Annotated design walk-through: a minibinder for a GOLD domain-containing protein

The target is the GOLD domain-containing protein from the coral snake Micrurus corallinus, possibly one domain of it, and the binder is a 67-residue minibinder.

Target sequence: MAVQSLLLFDLSSTANSRWQFMSDRADIGFGVYLKTKVGSHQHAGEMTEVCHNQRYNAHLVPEDGSLTCPDAGIYVLRFDNTYSYLYAKKISYTVEVLLPDKKWEQKFQKLDEQNQRVENNHA

Starting binder sequence: QIFRVRATTEIPSRNDHHDYPVVVDPEATEDGDRVRLEISDDGELYLVFEDEDGEVLMRALLVEEEQ

The structures here are computed, and so is each effect, by comparing a structure prediction model's interface scores between designs; nothing was measured.

The first design carries the mutation L62Q, in the binder's fifth strand. It is expected to be a weaker binder than its parent, the starting sequence. Leu62 packs against the target's Leu6, while Gln62 makes no lasting contact. Nearby, the binder's Arg59 and Leu61 lose their backbone pairing with target Phe9 and Leu7. A polar side chain probably suits this greasy spot poorly. The parent is unchanged.

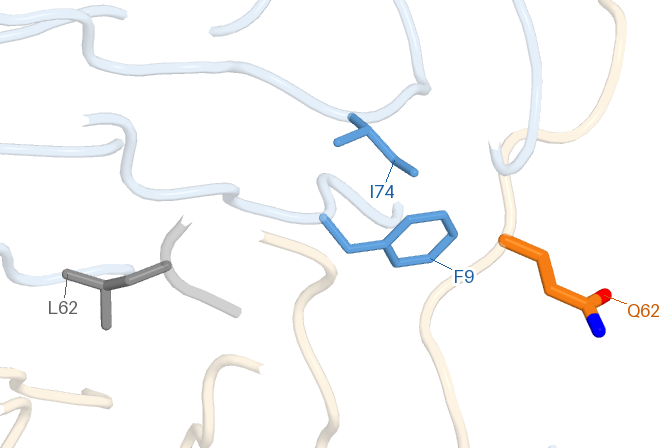
Close-up of L62Q, with the old side chain in gray, the new one in orange and the target's Phe9 and Ile74 in blue; the old binder is laid onto the new pose. Only one of the repeated predictions is pictured each time, with dashes for its possible hydrogen bonds; a bond that most other predictions lack is treated as absent in the text.

D51E lengthens an acidic side chain in a binder loop. This design is predicted to bind more weakly than the parent. Neither Asp51 nor Glu51 has a steady contact with the target, and the one gain, binder Glu10 packing on target Lys90, does not account for the drop. The contacts leave this result unexplained, and the parent stays.

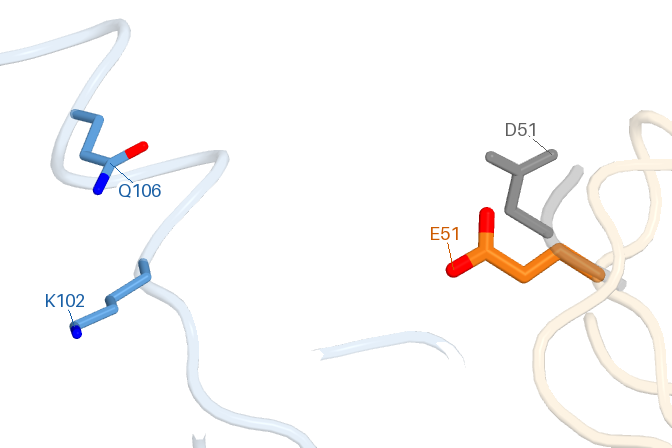
Close-up of D51E, with the target's Lys102 and Gln106.

I2R changes the second residue of the binder's first strand, and the design is expected to be a stronger binder. Ile2 packs on the target's Glu96 and Leu98; Arg2 lies only loosely against Glu96, Val97 and Leu98. A plausible reason is charge, since arginine is positive and Glu96 negative, although no salt bridge is modelled between them. I2R is carried forward, so the parent now has Arg2.

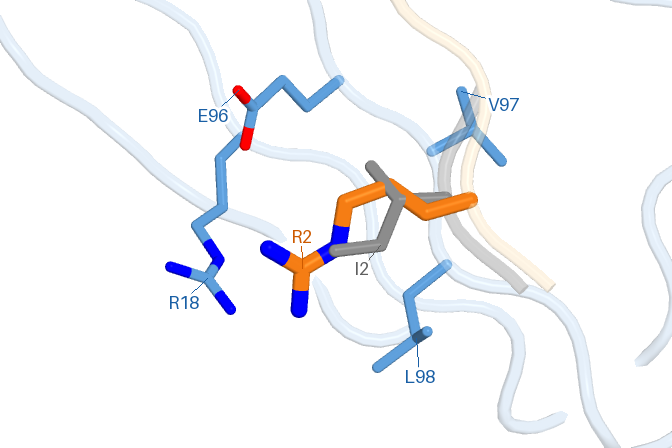
Close-up of I2R, with the target's Arg18, Glu96, Val97 and Leu98.

E65V sits near the end of the binder's fifth strand. The design is predicted to bind much more weakly than the parent. Glu65 pairs through its backbone with target Ala2 and Val3 and packs on Val3 and His41; Val65 keeps none of this. Binder residues Thr9, Glu64 and Glu66 also lose contacts with the target's first few residues. The loss of a negative charge beside His41 may contribute. The parent stays.

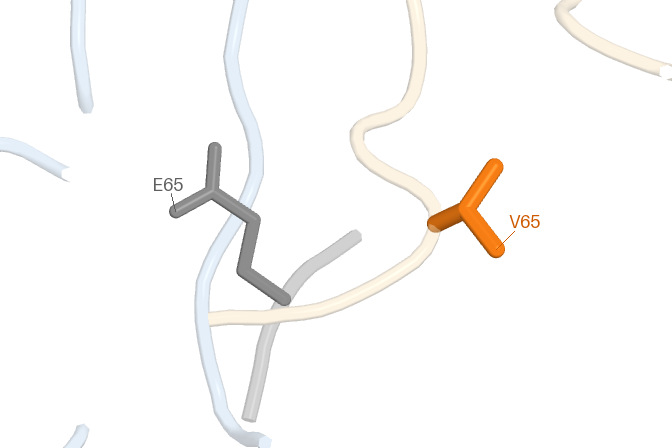
Close-up of E65V, with the old binder laid onto the new pose and no target residue close enough to be drawn.

D19T/E66D pairs two loop mutations, and together they are expected to make a stronger binder. Residue 19 has no steady target contact before or after. At 66, glutamate packs on target Met1, whereas the shorter aspartate forms a side-chain hydrogen bond to Met1's backbone. That new bond may help, but the two mutations were not tried separately, so neither can claim the gain. Both join the parent.

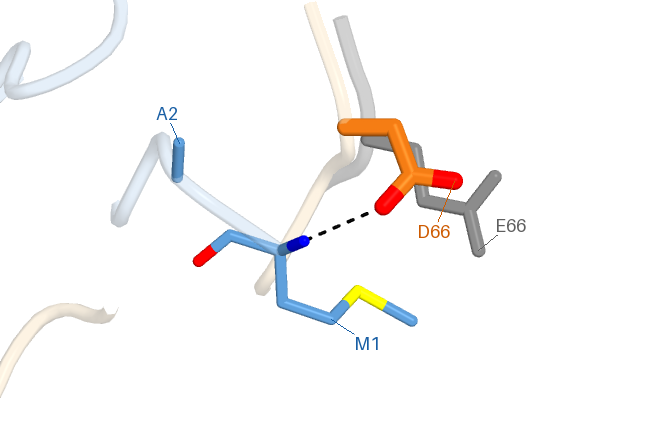
Close-up of E66D from the D19T/E66D design, with the target's Met1 and Ala2.

M58T, in the fifth strand, gives a design that is predicted to bind more weakly than the parent. Met58 packs on the target's Leu11 and Val97. Thr58 gives up both contacts and gains a side-chain hydrogen bond to the backbone of Asp10. The likely reason is that threonine, smaller and more polar, covers less of the hydrophobic surface, and the new bond does not make up for it. The parent keeps Met58.

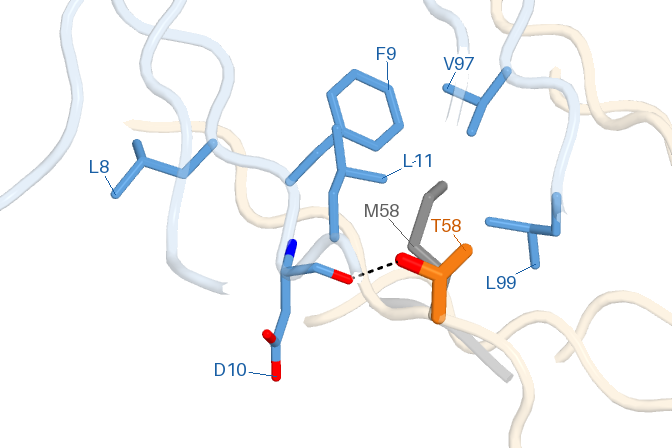
Close-up of M58T, with the target's Leu8, Phe9, Asp10, Leu11, Val97 and Leu99.

L61F enlarges a side chain in the same strand. The design is expected to be a much weaker binder. Leu61 pairs through its backbone with target Leu7 and packs on Phe9; Phe61 packs on Leu7 but loses the pairing and the Phe9 contact. Binder Glu65 gains a salt bridge with target Arg78, evidently not enough to compensate. The bulkier ring probably disturbs the strand here. The parent stays.

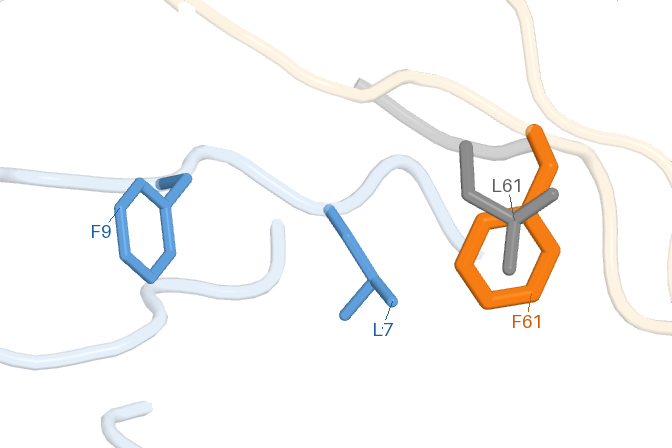
Close-up of L61F, with the target's Leu7 and Phe9.

N15F/L61F puts the same phenylalanine alongside a second one in a binder loop. It too is predicted to bind much more weakly than the parent. Asn15 makes a side-chain hydrogen bond to the backbone of target Tyr85, which Phe15 replaces with packing on Tyr85. Phe61 again loses the pairing with Leu7 and now only grazes that residue. Since L61F alone had a large cost, it probably explains much of this one; the effect of N15F remains unknown. The parent is unchanged.

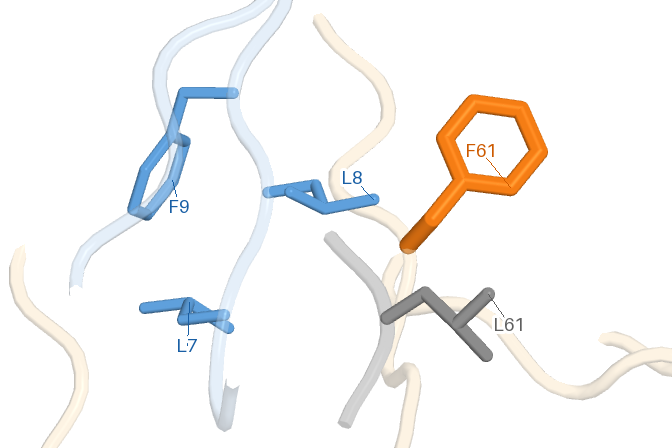
Close-up of L61F from the N15F/L61F design, with the target's Leu7, Leu8 and Phe9.

V22A/E65K combines a loop mutation with a charge reversal in the fifth strand, and the design is expected to be a much weaker binder. Val22 has only a faint contact with target Gln4, and Ala22 has none. Glu65 pairs with Met1, Ala2 and Val3 and hydrogen-bonds to His41, but Lys65 merely comes near Met1 and His41. As with E65V, the negative charge is gone, which may be why position 65 suffers again, though V22A was not tested alone. The parent stays.

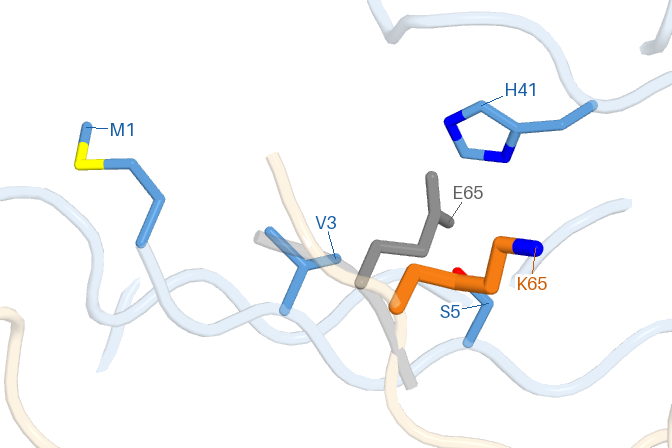
Close-up of E65K from the V22A/E65K design, with the target's Met1, Val3, Ser5 and His41.

V5I/L62I alters one hydrophobic residue in each of the binder's two pairing strands. The design is predicted to bind more tightly than the parent. Ile5 keeps Val5's backbone pairing with target Val95 and adds packing on Leu6, as its slightly larger side chain might allow. Ile62 packs on Gln4, just as Leu62 did. Binder Glu52 also gains a salt bridge with target Lys103. The contacts point towards V5I, but the two changes were not separated. Both are carried forward.

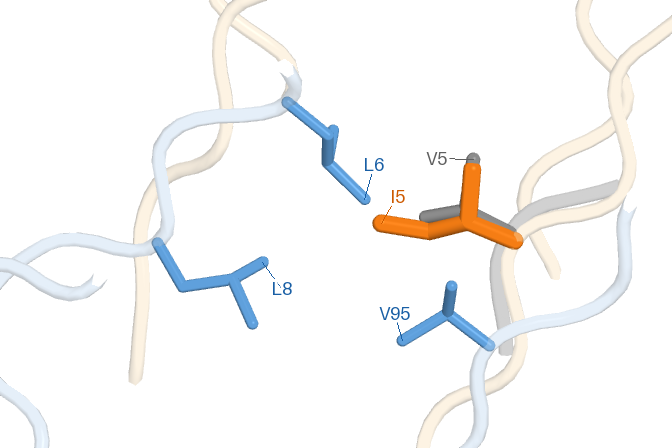
Close-up of V5I from the V5I/L62I design, with the target's Leu6, Leu8 and Val95.

A7I/Q67M adds hydrophobic bulk in the first strand and at the binder's last residue. The design is expected to bind about as tightly as the parent. Ile7 keeps Ala7's pairing and packing with target Tyr93 and adds Leu6, but binder Ile5 lets go of Leu6, so one contact seems to be traded for another. Residue 67 stays loosely near Val3, His43, Arg78 and Thr82 either way. The parent stays.

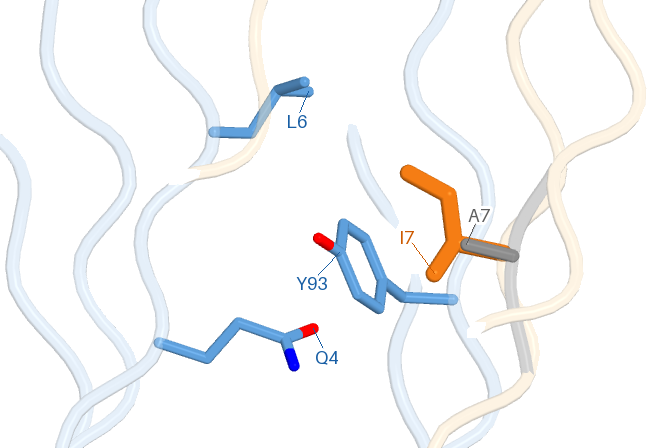
Close-up of A7I from the A7I/Q67M design, with the target's Gln4, Leu6 and Tyr93.

M58Q/R59M changes two neighbours in the fifth strand, and the design is predicted to bind much more weakly. Met58's packing on Leu11 and Val97 disappears. Gln58 takes over the backbone pairing with target Phe9 that belonged to Arg59, and binder Ala60 replaces Leu61 in pairing with Leu7. Met59 packs on Leu6 and Leu8 instead. The strand thus appears to slip by one residue, which could explain the size of the loss, though not which mutation causes it. The parent stays.

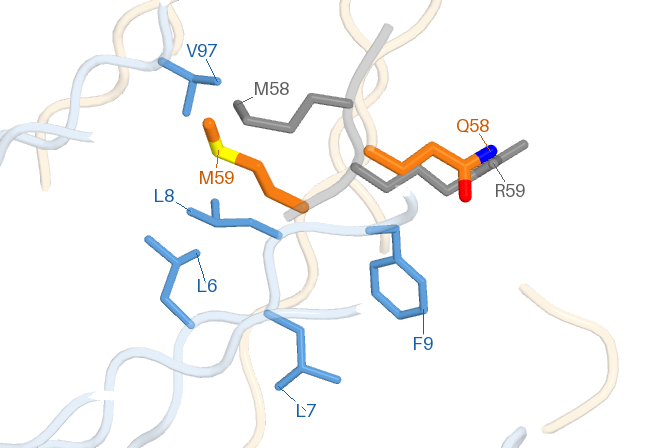
Close-up of M58Q/R59M, with the old binder laid onto the new pose and the target's Leu6, Leu7, Leu8, Phe9 and Val97.

T9V/E65V places a valine in each pairing strand. This design is expected to be a weaker binder than the parent. Thr9 hydrogen-bonds to target Gln4; Val9 loses that bond, keeps its pairing with Ile91 and adds packing on Tyr93. Val65 still pairs with Val3 and packs on His41, but no longer pairs with Ala2. Losing the charge at 65 is again a likely contributor, while the share due to T9V is unclear. The parent stays.

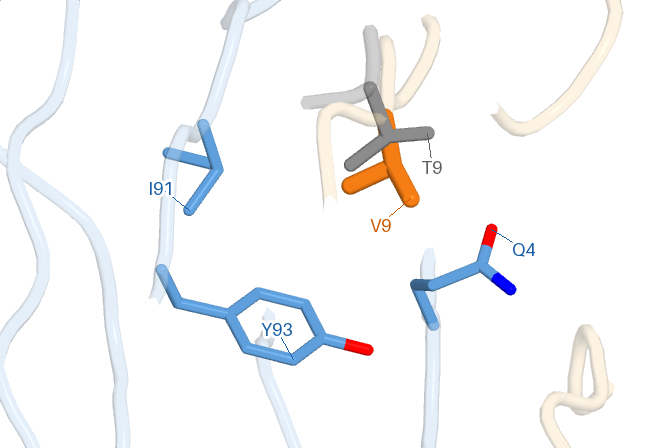
Close-up of T9V from the T9V/E65V design, with the target's Gln4, Ile91 and Tyr93.

Q1K/R4Y changes two residues in the first strand, with no real difference predicted in binding. Lys1 keeps Gln1's backbone pairing with target Leu99. Arg4 packs on Thr94 and Glu96 and forms a salt bridge with Glu96; Tyr4 hydrogen-bonds to Glu96 and packs on it. Tyrosine may hold Glu96 about as well as arginine does. The parent stays.

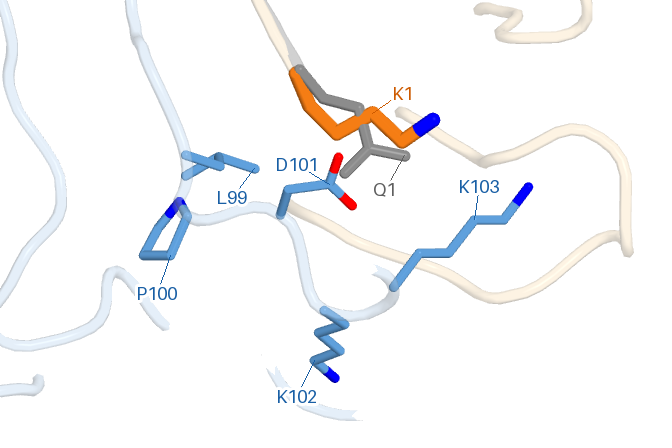
Close-up of Q1K from the Q1K/R4Y design, with the target's Leu99, Pro100, Asp101, Lys102 and Lys103.

T8V/E64N is likewise expected to match the parent. Residue 8, in the first strand, touches target Ile91 and Ser92 only lightly, with either side chain. In the fifth strand, Asn64 keeps Glu64's packing on Met1 and adds a hydrogen bond to Gln4, with no visible benefit overall. The parent stays.

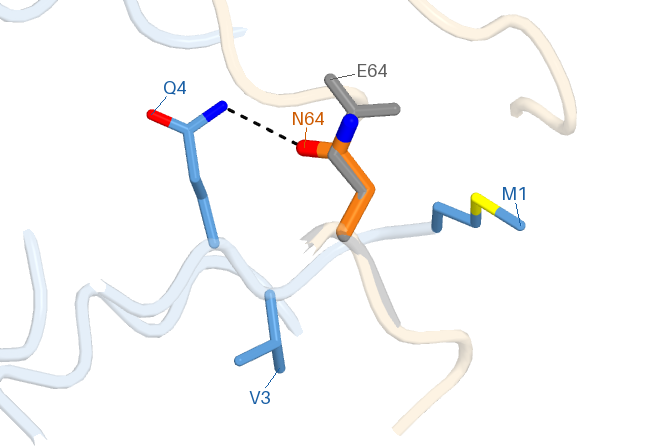
Close-up of E64N from the T8V/E64N design, with the target's Met1, Val3 and Gln4.

V22Q/E52R changes two loop residues, and the design is predicted to bind about as tightly as the parent. Residue 22 barely reaches target Gln4 in both forms. Glu52 has a salt bridge with Lys103, which Arg52, positive like the lysine, cannot make. That bridge may therefore add little, unless V22Q offsets its loss. The parent stays.

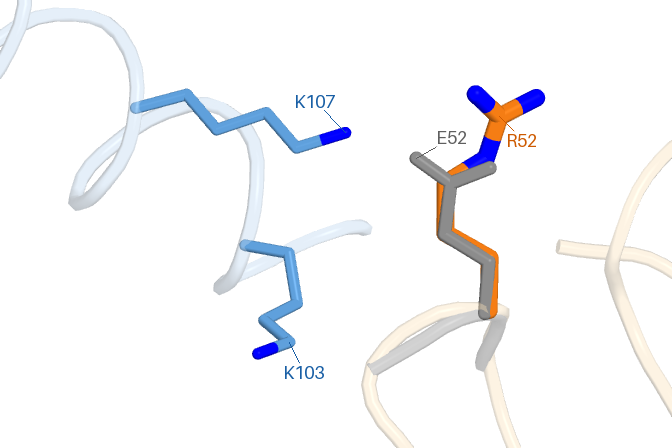
Close-up of E52R from the V22Q/E52R design, with the target's Lys103 and Lys107.

The best design overall is therefore the V5I/L62I one, which also carries I2R, D19T and E66D. It is predicted to bind much more tightly than the starting sequence.

Final binder sequence: QRFRIRATTEIPSRNDHHTYPVVVDPEATEDGDRVRLEISDDGELYLVFEDEDGEVLMRALIVEEDQ

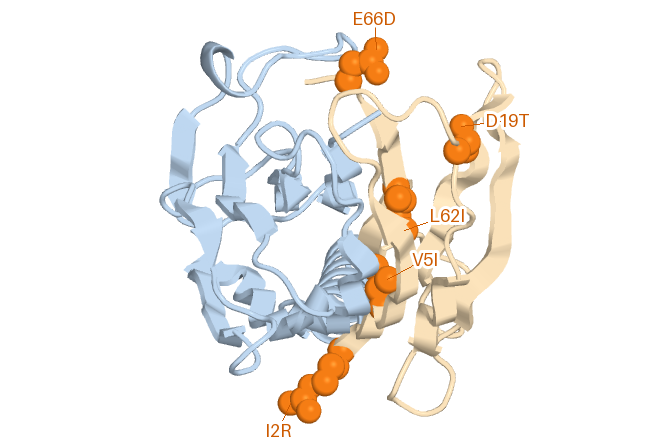
The whole final complex, with the target in pale blue, the binder in pale orange and the side chains that differ from the start shown as orange spheres.

For this target, the predictions favor a binder that grips with two strands. The first, residues 1 to 11, pairs with target residues 89 to 99; the fifth, around residues 59 to 65, pairs with target residues 2 to 9. Keeping that pairing intact matters most: the designs with the largest predicted losses all disturb it in the fifth strand.

In that strand, the predictions favor methionine at 58, where threonine costs binding and glutamine does badly alongside R59M. They favor leucine at 61 over phenylalanine, and a hydrophobic residue at 62 over glutamine. Position 65 should stay glutamate: all three designs that remove its negative charge are predicted to be weaker, two of them in combination with other changes.

In the first strand, arginine at 2 is favored near Glu96, and position 4 seems to accept arginine or tyrosine. Isoleucine at 5 and aspartate at 66 belong to improved designs, but each arrived with a partner, so their own value is only likely. The paired changes at 7 and 67, at 8 and 64, and at 22 and 52 made little difference, so these look like tolerant places. What to avoid is polar or shrunken side chains where the fifth strand meets hydrophobic surface, extra bulk at 61, and any loss of charge at 65. D51E is a reminder that a residue without contacts can still matter for reasons the model's contacts do not show.